Q: The target is bacterial holo-[acyl-carrier-protein] synthase: MIIGTGIDLVDIPRFERTLERTPRLLQRLFAPSERTLRLASLAARYAAKEALIKALGGSDGVHWTEIEIASEPSGRPVFVLSGSTAAVVAERGITSLHLSMSHDAGLATAFVVAEGAPL

The starting nanobody is: QVQLQESGGGLVQPGGSLRLSCAASGFTFSDYDMSWVRQAPGEGREWVSYIRSDGAITYYADSVKGRFTIARDNVKNTLYLLMDSLKSDDTAVYYCARAGSVSVIVLHPDGFAVWGQGTQVTVSS

Predicted complex (target, then binder):
């Protein structure tokens, strides 16, 4: 059963300017292992984390650095959740998170579907 | 019926080593991500380590990183936790757990639906 969906779209050049103006933002939004990724990859992960928060219906108990993204052997992106963010997802009865990401033409986008048992 | 059976716990001195095993039956072990979770006396459950179904990716809690090694043998349907440099803080019941979903990796005890009975590890100072 679908519990929620989220989509986000990021203008990559604007995202770059935002990071340049607010250097602490990189540390707030990304885990240490993510911070050296290319700009397009950072923008796509930003979009993915925003889309997840939208699919959850809010950010209570969610910390951005607790949201990481790995690749399955197929190359498909998968969320890796830790800390209070993992607890929030589990407490909401979410059993599956589906993530798709893309970037093209100076834009990054992500789409999230949250599935689980309604309570 | 799905079963997870832990073994290999015991009493060790600080700085010692133990190897925990978890025998899995009743499901296709190689299809599932697996984890170790521990519970110290009077404490909530704490996630320890996670391994992907193919064994190629592992995660560790900061408290055990560099000291513990998770491994799996998909031929023998067995999960392992190799614990080195044990400290008194590592005293706990250790549980083998199967991931509740393959579409998201949840590094938290609430992310697991199938659990073993646990094995006691005691690090005596």
């Amino acid at each position: 059963m679908i519990i929620g969906t989220g989509i986000d779209l990021v203008d990559i050049p604007r995202f770059e300017r935002t990071l340049e103006r607010t250097p602490r933002l990189l540390q707030r939004l990304f885990a240490p292992s993510e911070r050296t990724l290319r700009l397009a990859s950072l923008a796509a992960r930003y979009a993915a984390k925003e889309a997840l928060i939208k699919a959850l219906g809010g950010s209570d108990g969610v910390h951005w650095t607790e949201i990481e993204i790995a690749s399955e052997p197929s190359g498909r992106p998968v969320f890796v959740l830790s800390g209070s963010t993992a607890a929030v997802v589990a407490e909401r009865g979410i059993t599956s998170l589906h993530l798709s990401m893309s970037h093209d033409a100076g834009l990054a986008t992500a789409f999230v579907v949250a599935e689980g048992a309604p309570l | 019926q799905v079963q997870l059976q832990e073994s290999g716990g015991g009493l060790v001195q600080p700085g010692g080593s133990l190897r925990l095993s978890c025998a899995a039956s009743g499901f296709t072990f190689s299809d599932y991500d697996m984890s170790w979770v521990r519970q110290a006396p009077g404490e909530g459950r704490e996630w320890v380590s996670y391994i992907r179904s193919d064994g190629a990716i592992t995660y560790y809690a900061d408290s055990v990183k560099g000291r513990f090694t998770i491994a799996r043998d998909n031929v023998k349907n067995t999960l392992y936790l190799l614990m080195d440099s044990l400290k008194s803080d590592d005293t706990a019941v250790y549980y083998c757990a199967r991931a509740g979903s393959v579409s998201v990796i949840v590094l938290h005890p609430d992310g697991f639906a199938v659990w073993g009975q646990g094995t006691q590890v005691t690090v005596s100072s």

A: All structures and outcomes here come from computed predictions rather than measurements.

Q: Numbering sequentially along each chain, binder Leu107 in CDR3 rests against target Val80, Leu81 and Ser82, with a backbone hydrogen bond to Leu81. Is weaker binding expected from Leu107→Pro?

A: Yes, much weaker binding is predicted, so the start remains the parent sequence. No reliable pose emerges. Proline has no backbone NH and probably disrupts pairing with the target strand.

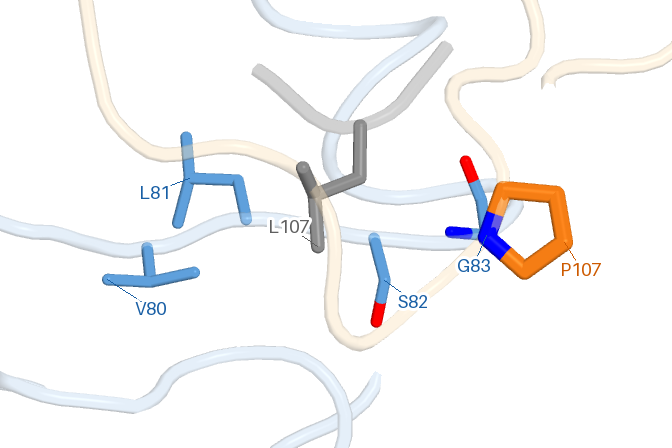
Leu107→Pro laid onto the earlier pose near target Val80, Leu81 and Ser82, with the old side chain gray, the new one orange and target residues blue. Here and below, any dashes link polar atoms that lie close in one sampled model; some don't hold up in repeat predictions, and the text doesn't count them.

Q: Leu107→Lys + Asp110→Leu changes that leucine and an aspartate near target Glu91. Is this variant modelled as a poorer binder than the parent sequence?

A: Yes, it is predicted to be far poorer. Leu110 meets target Ala87 and Glu91, but Lys107, while keeping its backbone bond, stops packing against target Leu81. Binder Val104 and Val106 also lose target Ser96 and Ala86, respectively, suggesting a looser loop.

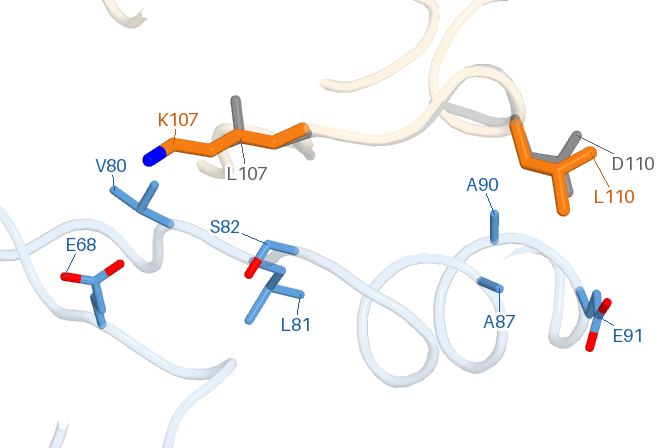
Leu107→Lys + Asp110→Leu with target Val80, Leu81, Ser82, Ala87 and Glu91.

Q: Binder Ser101 only grazes target Thr95 and Ser96. Is it correct to say that Ser101→Asn outperforms the parent sequence?

A: No, predicted performance is on par, and the edit is not kept. Asn101 hydrogen-bonds to the backbone of target Thr95, perhaps merely replacing a bond to water.

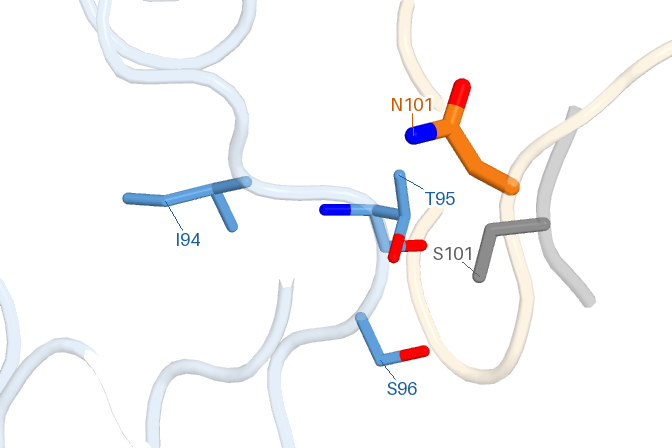
Ser101→Asn beside target Ile94, Thr95 and Ser96.

Q: Binder Ile105 contacts target Val78 and Val80 and pairs with the backbone of Phe79 and Leu81, while binder Val106 touches target Ala86. How does Ile105→Gln + Val106→His affect computed affinity?

A: Predicted affinity falls sharply, and the complex cannot be modelled with confidence. Polar side chains probably suit this hydrophobic patch poorly, though neither edit can be singled out.

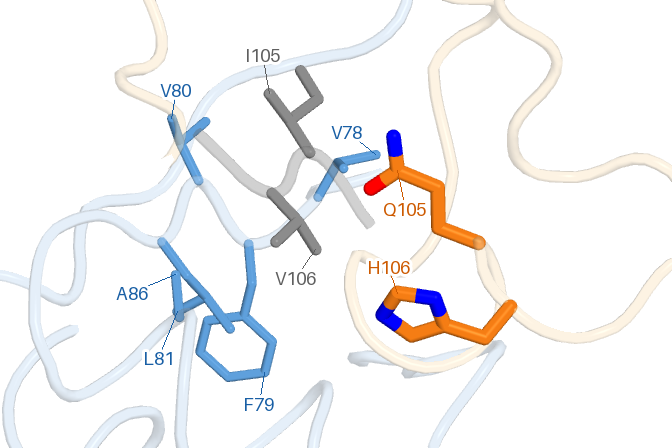
Ile105→Gln + Val106→His laid onto the earlier pose near target Val78, Val80 and Ala86.

Q: Binder His108 lies against Ala86 and Ala87 in a target helix. Would the His108→Asn variant be expected to bind less well?

A: Yes, far weaker binding is predicted. There is no dependable pose, but the smaller amide may be unable to cover these alanines as the ring does.

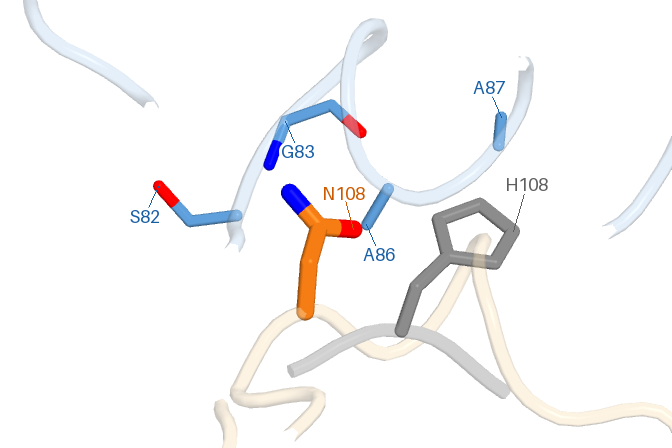
His108→Asn near target Gly83, Ala86 and Ala87.

Q: Binder Ser103 hydrogen-bonds to target Ser96 and the Leu97 backbone, and binder Asp110 still sits near target Glu91. Is Ser103→Ala + Asp110→Tyr predicted to be a poorer binder?

A: Yes, a much poorer one in the prediction, and its placement is uncertain. Losing the serine hydroxyl, adding a bulky tyrosine, or both could be responsible.

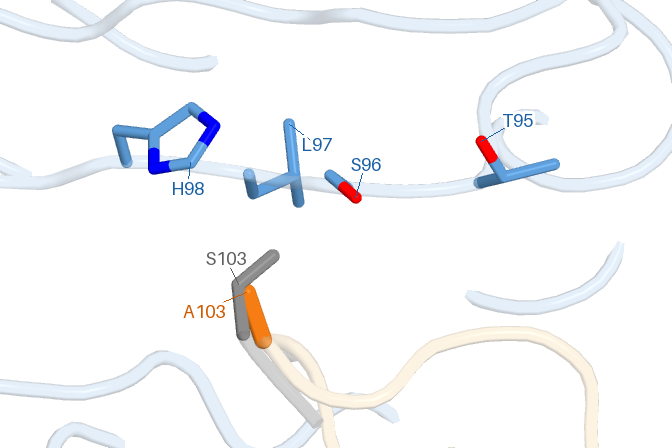
Ser103→Ala with target Ser96, Leu97 and His98.

Q: Binder Ile57 in CDR2 brushes target Ser71, and binder Val106 contacts target Ala86. Does Ile57→Met + Val106→Ile outperform the parent sequence?

A: It is predicted to, and it becomes the new parent sequence. Met57 has no stable contact, and Ile106 still rests on target Ala86. The larger isoleucine may fill the space beside the helix better, but the contacts do not settle which edit helps.

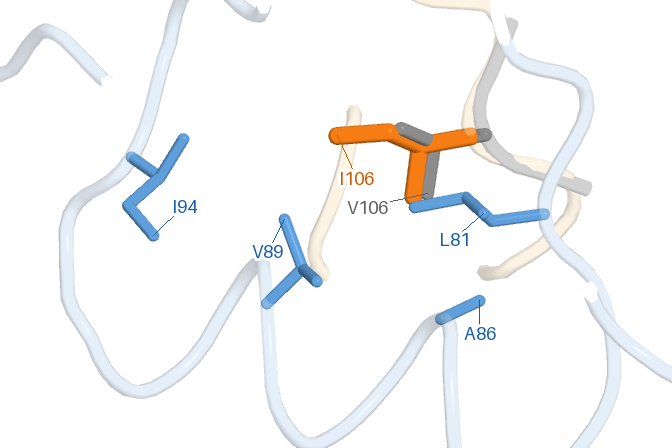
Val106→Ile among target Leu81, Ala86, Val89 and Ile94.

Q: Binder Ser103 now hydrogen-bonds to target His98 and the Leu97 backbone. What is the effect of Ser103→Asn on predicted affinity?

A: Computed affinity increases, and the edit is carried forward. Asn103 hydrogen-bonds to target Arg76 instead. Binder Ser101 settles against target Thr95, and the backbone of binder Val102 bonds to target Thr95 and Ser96, so the benefit may come from seating this whole stretch better.

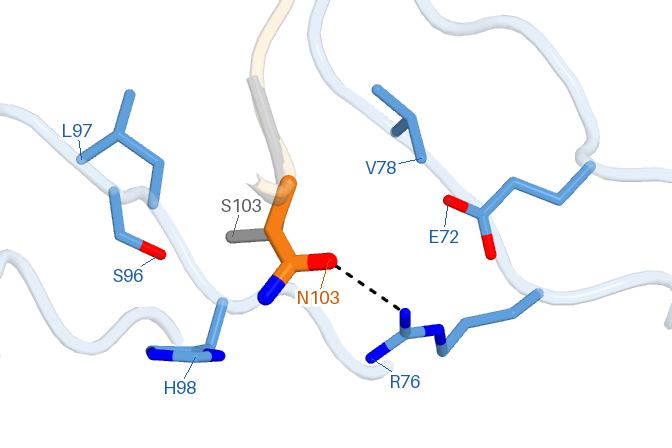
Ser103→Asn with target Arg76, Ser96, Leu97 and His98.

Q: Asn103→Glu + Leu107→Met replaces that partner of target Arg76 and the leucine lying over target Val80 to Ser82. Is weaker binding predicted?

A: Yes, much weaker binding is expected. Glu103 forms a salt bridge with target Arg76 and touches His98, but also approaches the negative Glu72. Met107 keeps the backbone bond to target Leu81 yet loses the packing there. Either cost could outweigh the salt bridge.

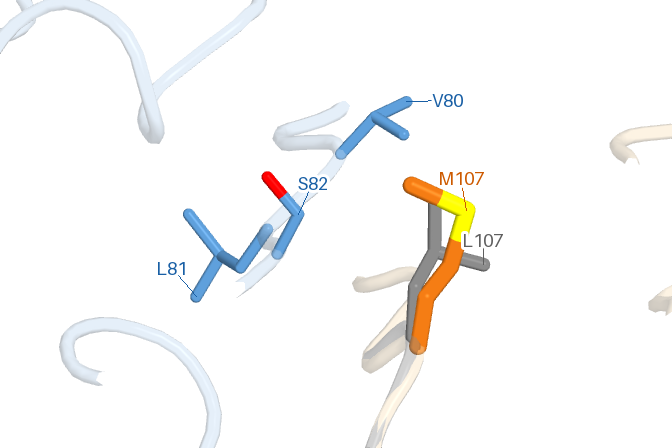
Leu107→Met against target Val80, Leu81 and Ser82.

Q: Binder Tyr59 in CDR2 shares target Val80 with binder Leu107. Is Tyr59→Ala + Leu107→Ile expected to be a poorer binder than the parent sequence?

A: Yes, it is modelled as far poorer. Ala59 no longer reaches the target, and Ile107 loses packing against target Leu81. Binder Met57 gains contact with target Glu72 and Val78, but binder Arg52 leaves target Pro73 and nears the like-charged Arg76. Thinner coverage of the target strand is a plausible cause.

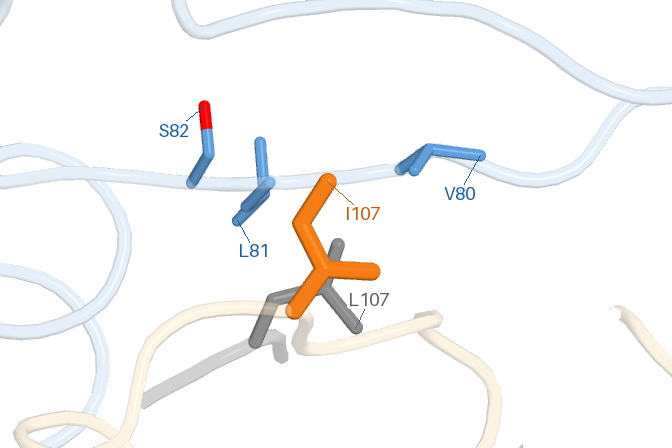
Leu107→Ile beside target Val80, Leu81 and Ser82.

Q: Asp110→Glu lengthens the acidic side chain near target Glu91. Is it correct that this variant outperforms the parent sequence?

A: No, computed performance is on par, so Asp110 stays. Glu110 only skims target Ala90 and Glu91 and keeps the negative charge, which may be why little changes.

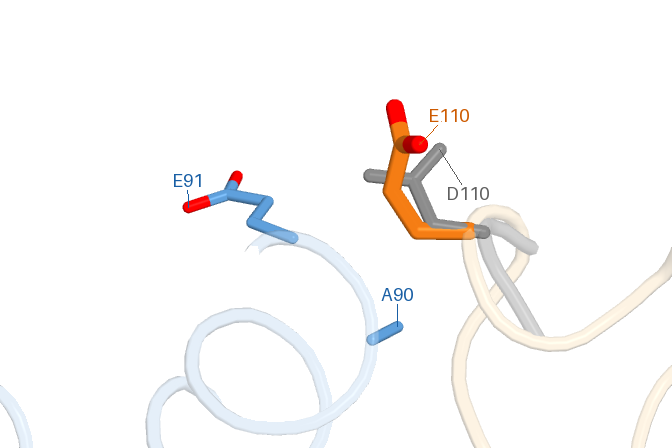
Asp110→Glu near target Ala90 and Glu91.

Q: Binder Asn103 bonds to target Arg76, and binder His108 covers target Ala86 and Ala87. Evaluate the effect of Asn103→Val + His108→Gly on computed affinity.

A: Predicted affinity drops steeply. Val103 contacts target Ser96 and His98, and binder Ile106 reaches target Leu81, but Gly108 makes no lasting contact. The Arg76 bond disappears, as do the contacts that binder Ser101 and Val102 gain alongside Asn103. Losses at both ends of this stretch probably contribute.

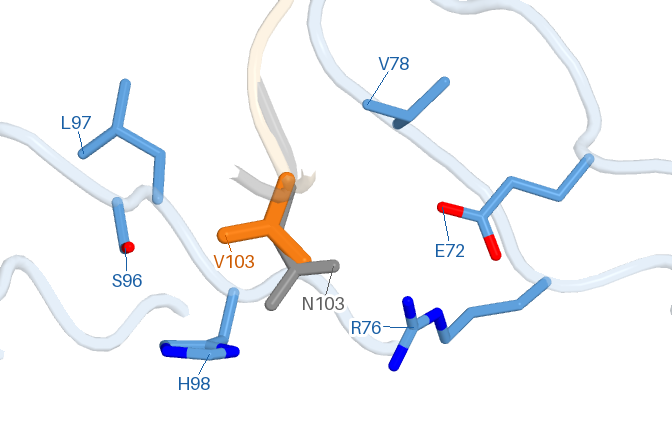
Asn103→Val with target Arg76, Ser96 and His98.

Q: Binder Ile105 and Leu107 both touch target Val80 and bond to the backbone of its strand. Would the Ile105→Leu + Leu107→Tyr variant be expected to bind less well?

A: Yes, far weaker binding is predicted, with no trustworthy pose. Both replacements are largely hydrophobic, which suggests that shape matters here too.

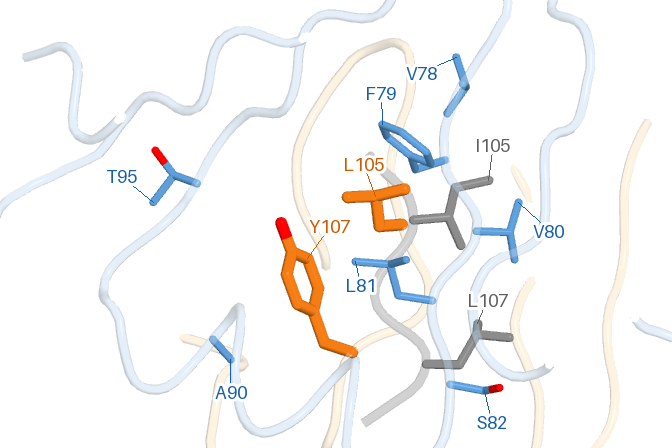
Ile105→Leu + Leu107→Tyr laid onto the earlier pose along target Val78 to Ser82.

Q: Tyr59→Phe + Asp110→Leu alters the ring on target Val80 and the acid near target Glu91. Is this variant modelled as a poorer binder?

A: No, it is predicted to be a better binder and becomes the parent sequence. Phe59 stays on target Val80, and Leu110 lies against target Ala87 and Glu91. Binder Ile105 regains target Val78, while binder Arg52 loses target Pro73. Relief of charge repulsion may help, although the edits are not separated. The earlier loss with Leu107→Lys + Asp110→Leu now looks more attributable to the lysine.

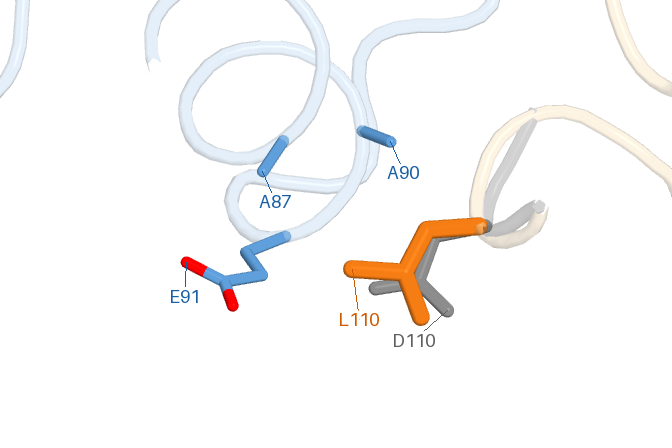
Asp110→Leu with target Ala87, Ala90 and Glu91.

Q: Binder Gly100 hardly reaches target Thr95, and binder Ala113 has no consistent contact. Does Gly100→Lys + Ala113→Asp outperform the parent sequence?

A: No, they are predicted to be level, and neither edit is kept. The new residues engage the target no more than the old ones. Binder Asn103 gains backbone bonds to target Thr95 and Leu97 and contact with Ser96, while binder Val102 loses its Ser96 bond, apparently with little net effect.

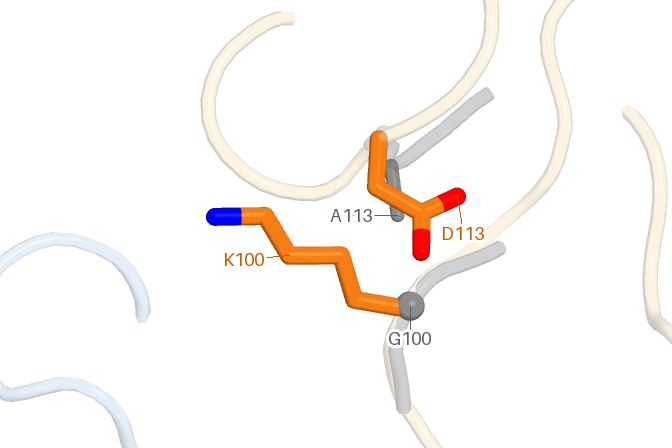
Gly100→Lys + Ala113→Asp, with no target residue near enough to draw.

Q: Binder Leu110 rests on target Ala87 and Glu91. How does Leu110→Lys affect computed affinity?

A: There is no discernible effect on predicted affinity, so leucine stays. Lys110 lies along target Glu91 and forms a salt bridge with it, perhaps offsetting the lost Ala87 contact.

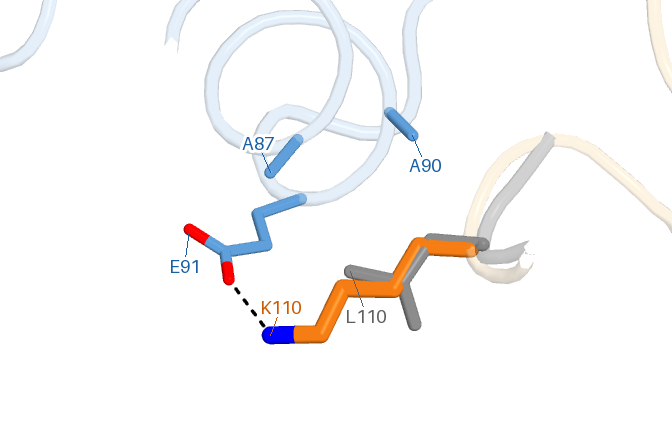
Leu110→Lys beside target Ala87, Ala90 and Glu91.

Q: Is weaker binding expected from Leu110→Ala, which shortens that same side chain on the target helix?

A: No, comparable binding is predicted, and the parent sequence stands. Ala110 only brushes target Ala90 and Glu91, while binder Ile106 picks up Ala90. Since leucine, lysine and alanine fare alike, avoiding a negative charge may matter more here than packing.

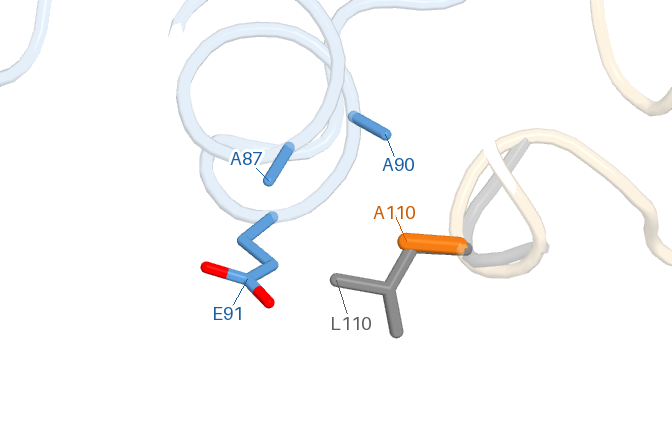
Leu110→Ala near target Ala87, Ala90 and Glu91.

Q: Binder Ala56 grazes target Pro73, and the backbone of binder Val102 bonds to target Thr95 and Ser96. Is Ala56→Val + Val102→Ile expected to be a poorer binder?

A: No, it is predicted to be equivalent and is not adopted. Val56 has no regular target contact. Ile102 keeps the bond to target Thr95 but loses that to Ser96, which binder Asn103 now touches. Position 102 works through its backbone, which may explain the tolerance.

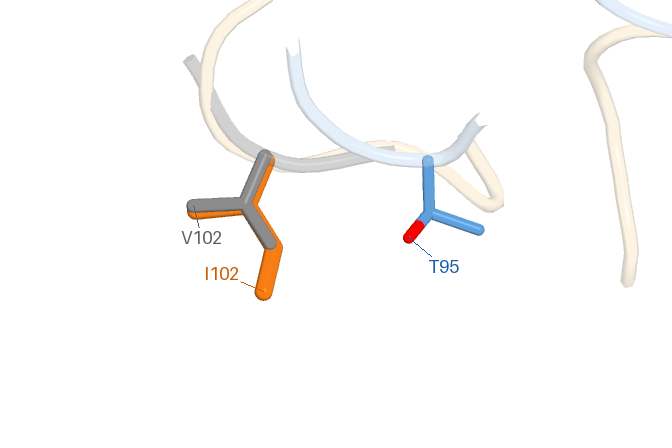
Val102→Ile next to target Thr95.

Q: Which design is best overall?

A: The variant carrying Ile57→Met + Tyr59→Phe + Ser103→Asn + Val106→Ile + Asp110→Leu is predicted to bind far better than the start, with a confidently modelled interface. Its sequence is: QVQLQESGGGLVQPGGSLRLSCAASGFTFSDYDMSWVRQAPGEGREWVSYIRSDGAMTFYADSVKGRFTIARDNVKNTLYLLMDSLKSDDTAVYYCARAGSVNVIILHPLGFAVWGQGTQVTVSS

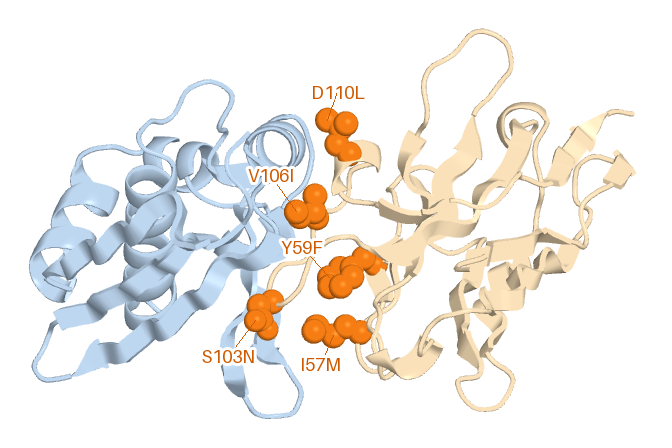
The whole final complex, with the target pale blue, the binder pale orange and side chains that differ from the start as orange spheres.

Q: What does this target want from a binder?

A: The predictions favor a CDR3 that pairs its backbone with target Phe79 and Leu81 and covers the surrounding surface with well-fitted aliphatic side chains. Binder Val104 sits against target Phe79, Leu81, Ser96 and Leu97, binder Ile105 against target Val78 and Val80, and binder Leu107 across target Val80 to Ser82. Binder Ile106 and the His108 ring cover the target helix around Ala86.

Around this core, they favor asparagine at binder position 103, apparently for seating the neighboring backbone by target Thr95, since its own Arg76 bond does not persist in the final model. They also favor a nonacidic residue at 110 and an aromatic ring at 59 over target Val80. Binder Arg52 and Met57 meet target Glu72 through a salt bridge and packing, respectively.

The predictions argue most directly against proline at 107 and asparagine at 108. Every other variant altering binder Ile105, Leu107 or His108 also fares far worse, though each carries a second edit, so these residues are best preserved.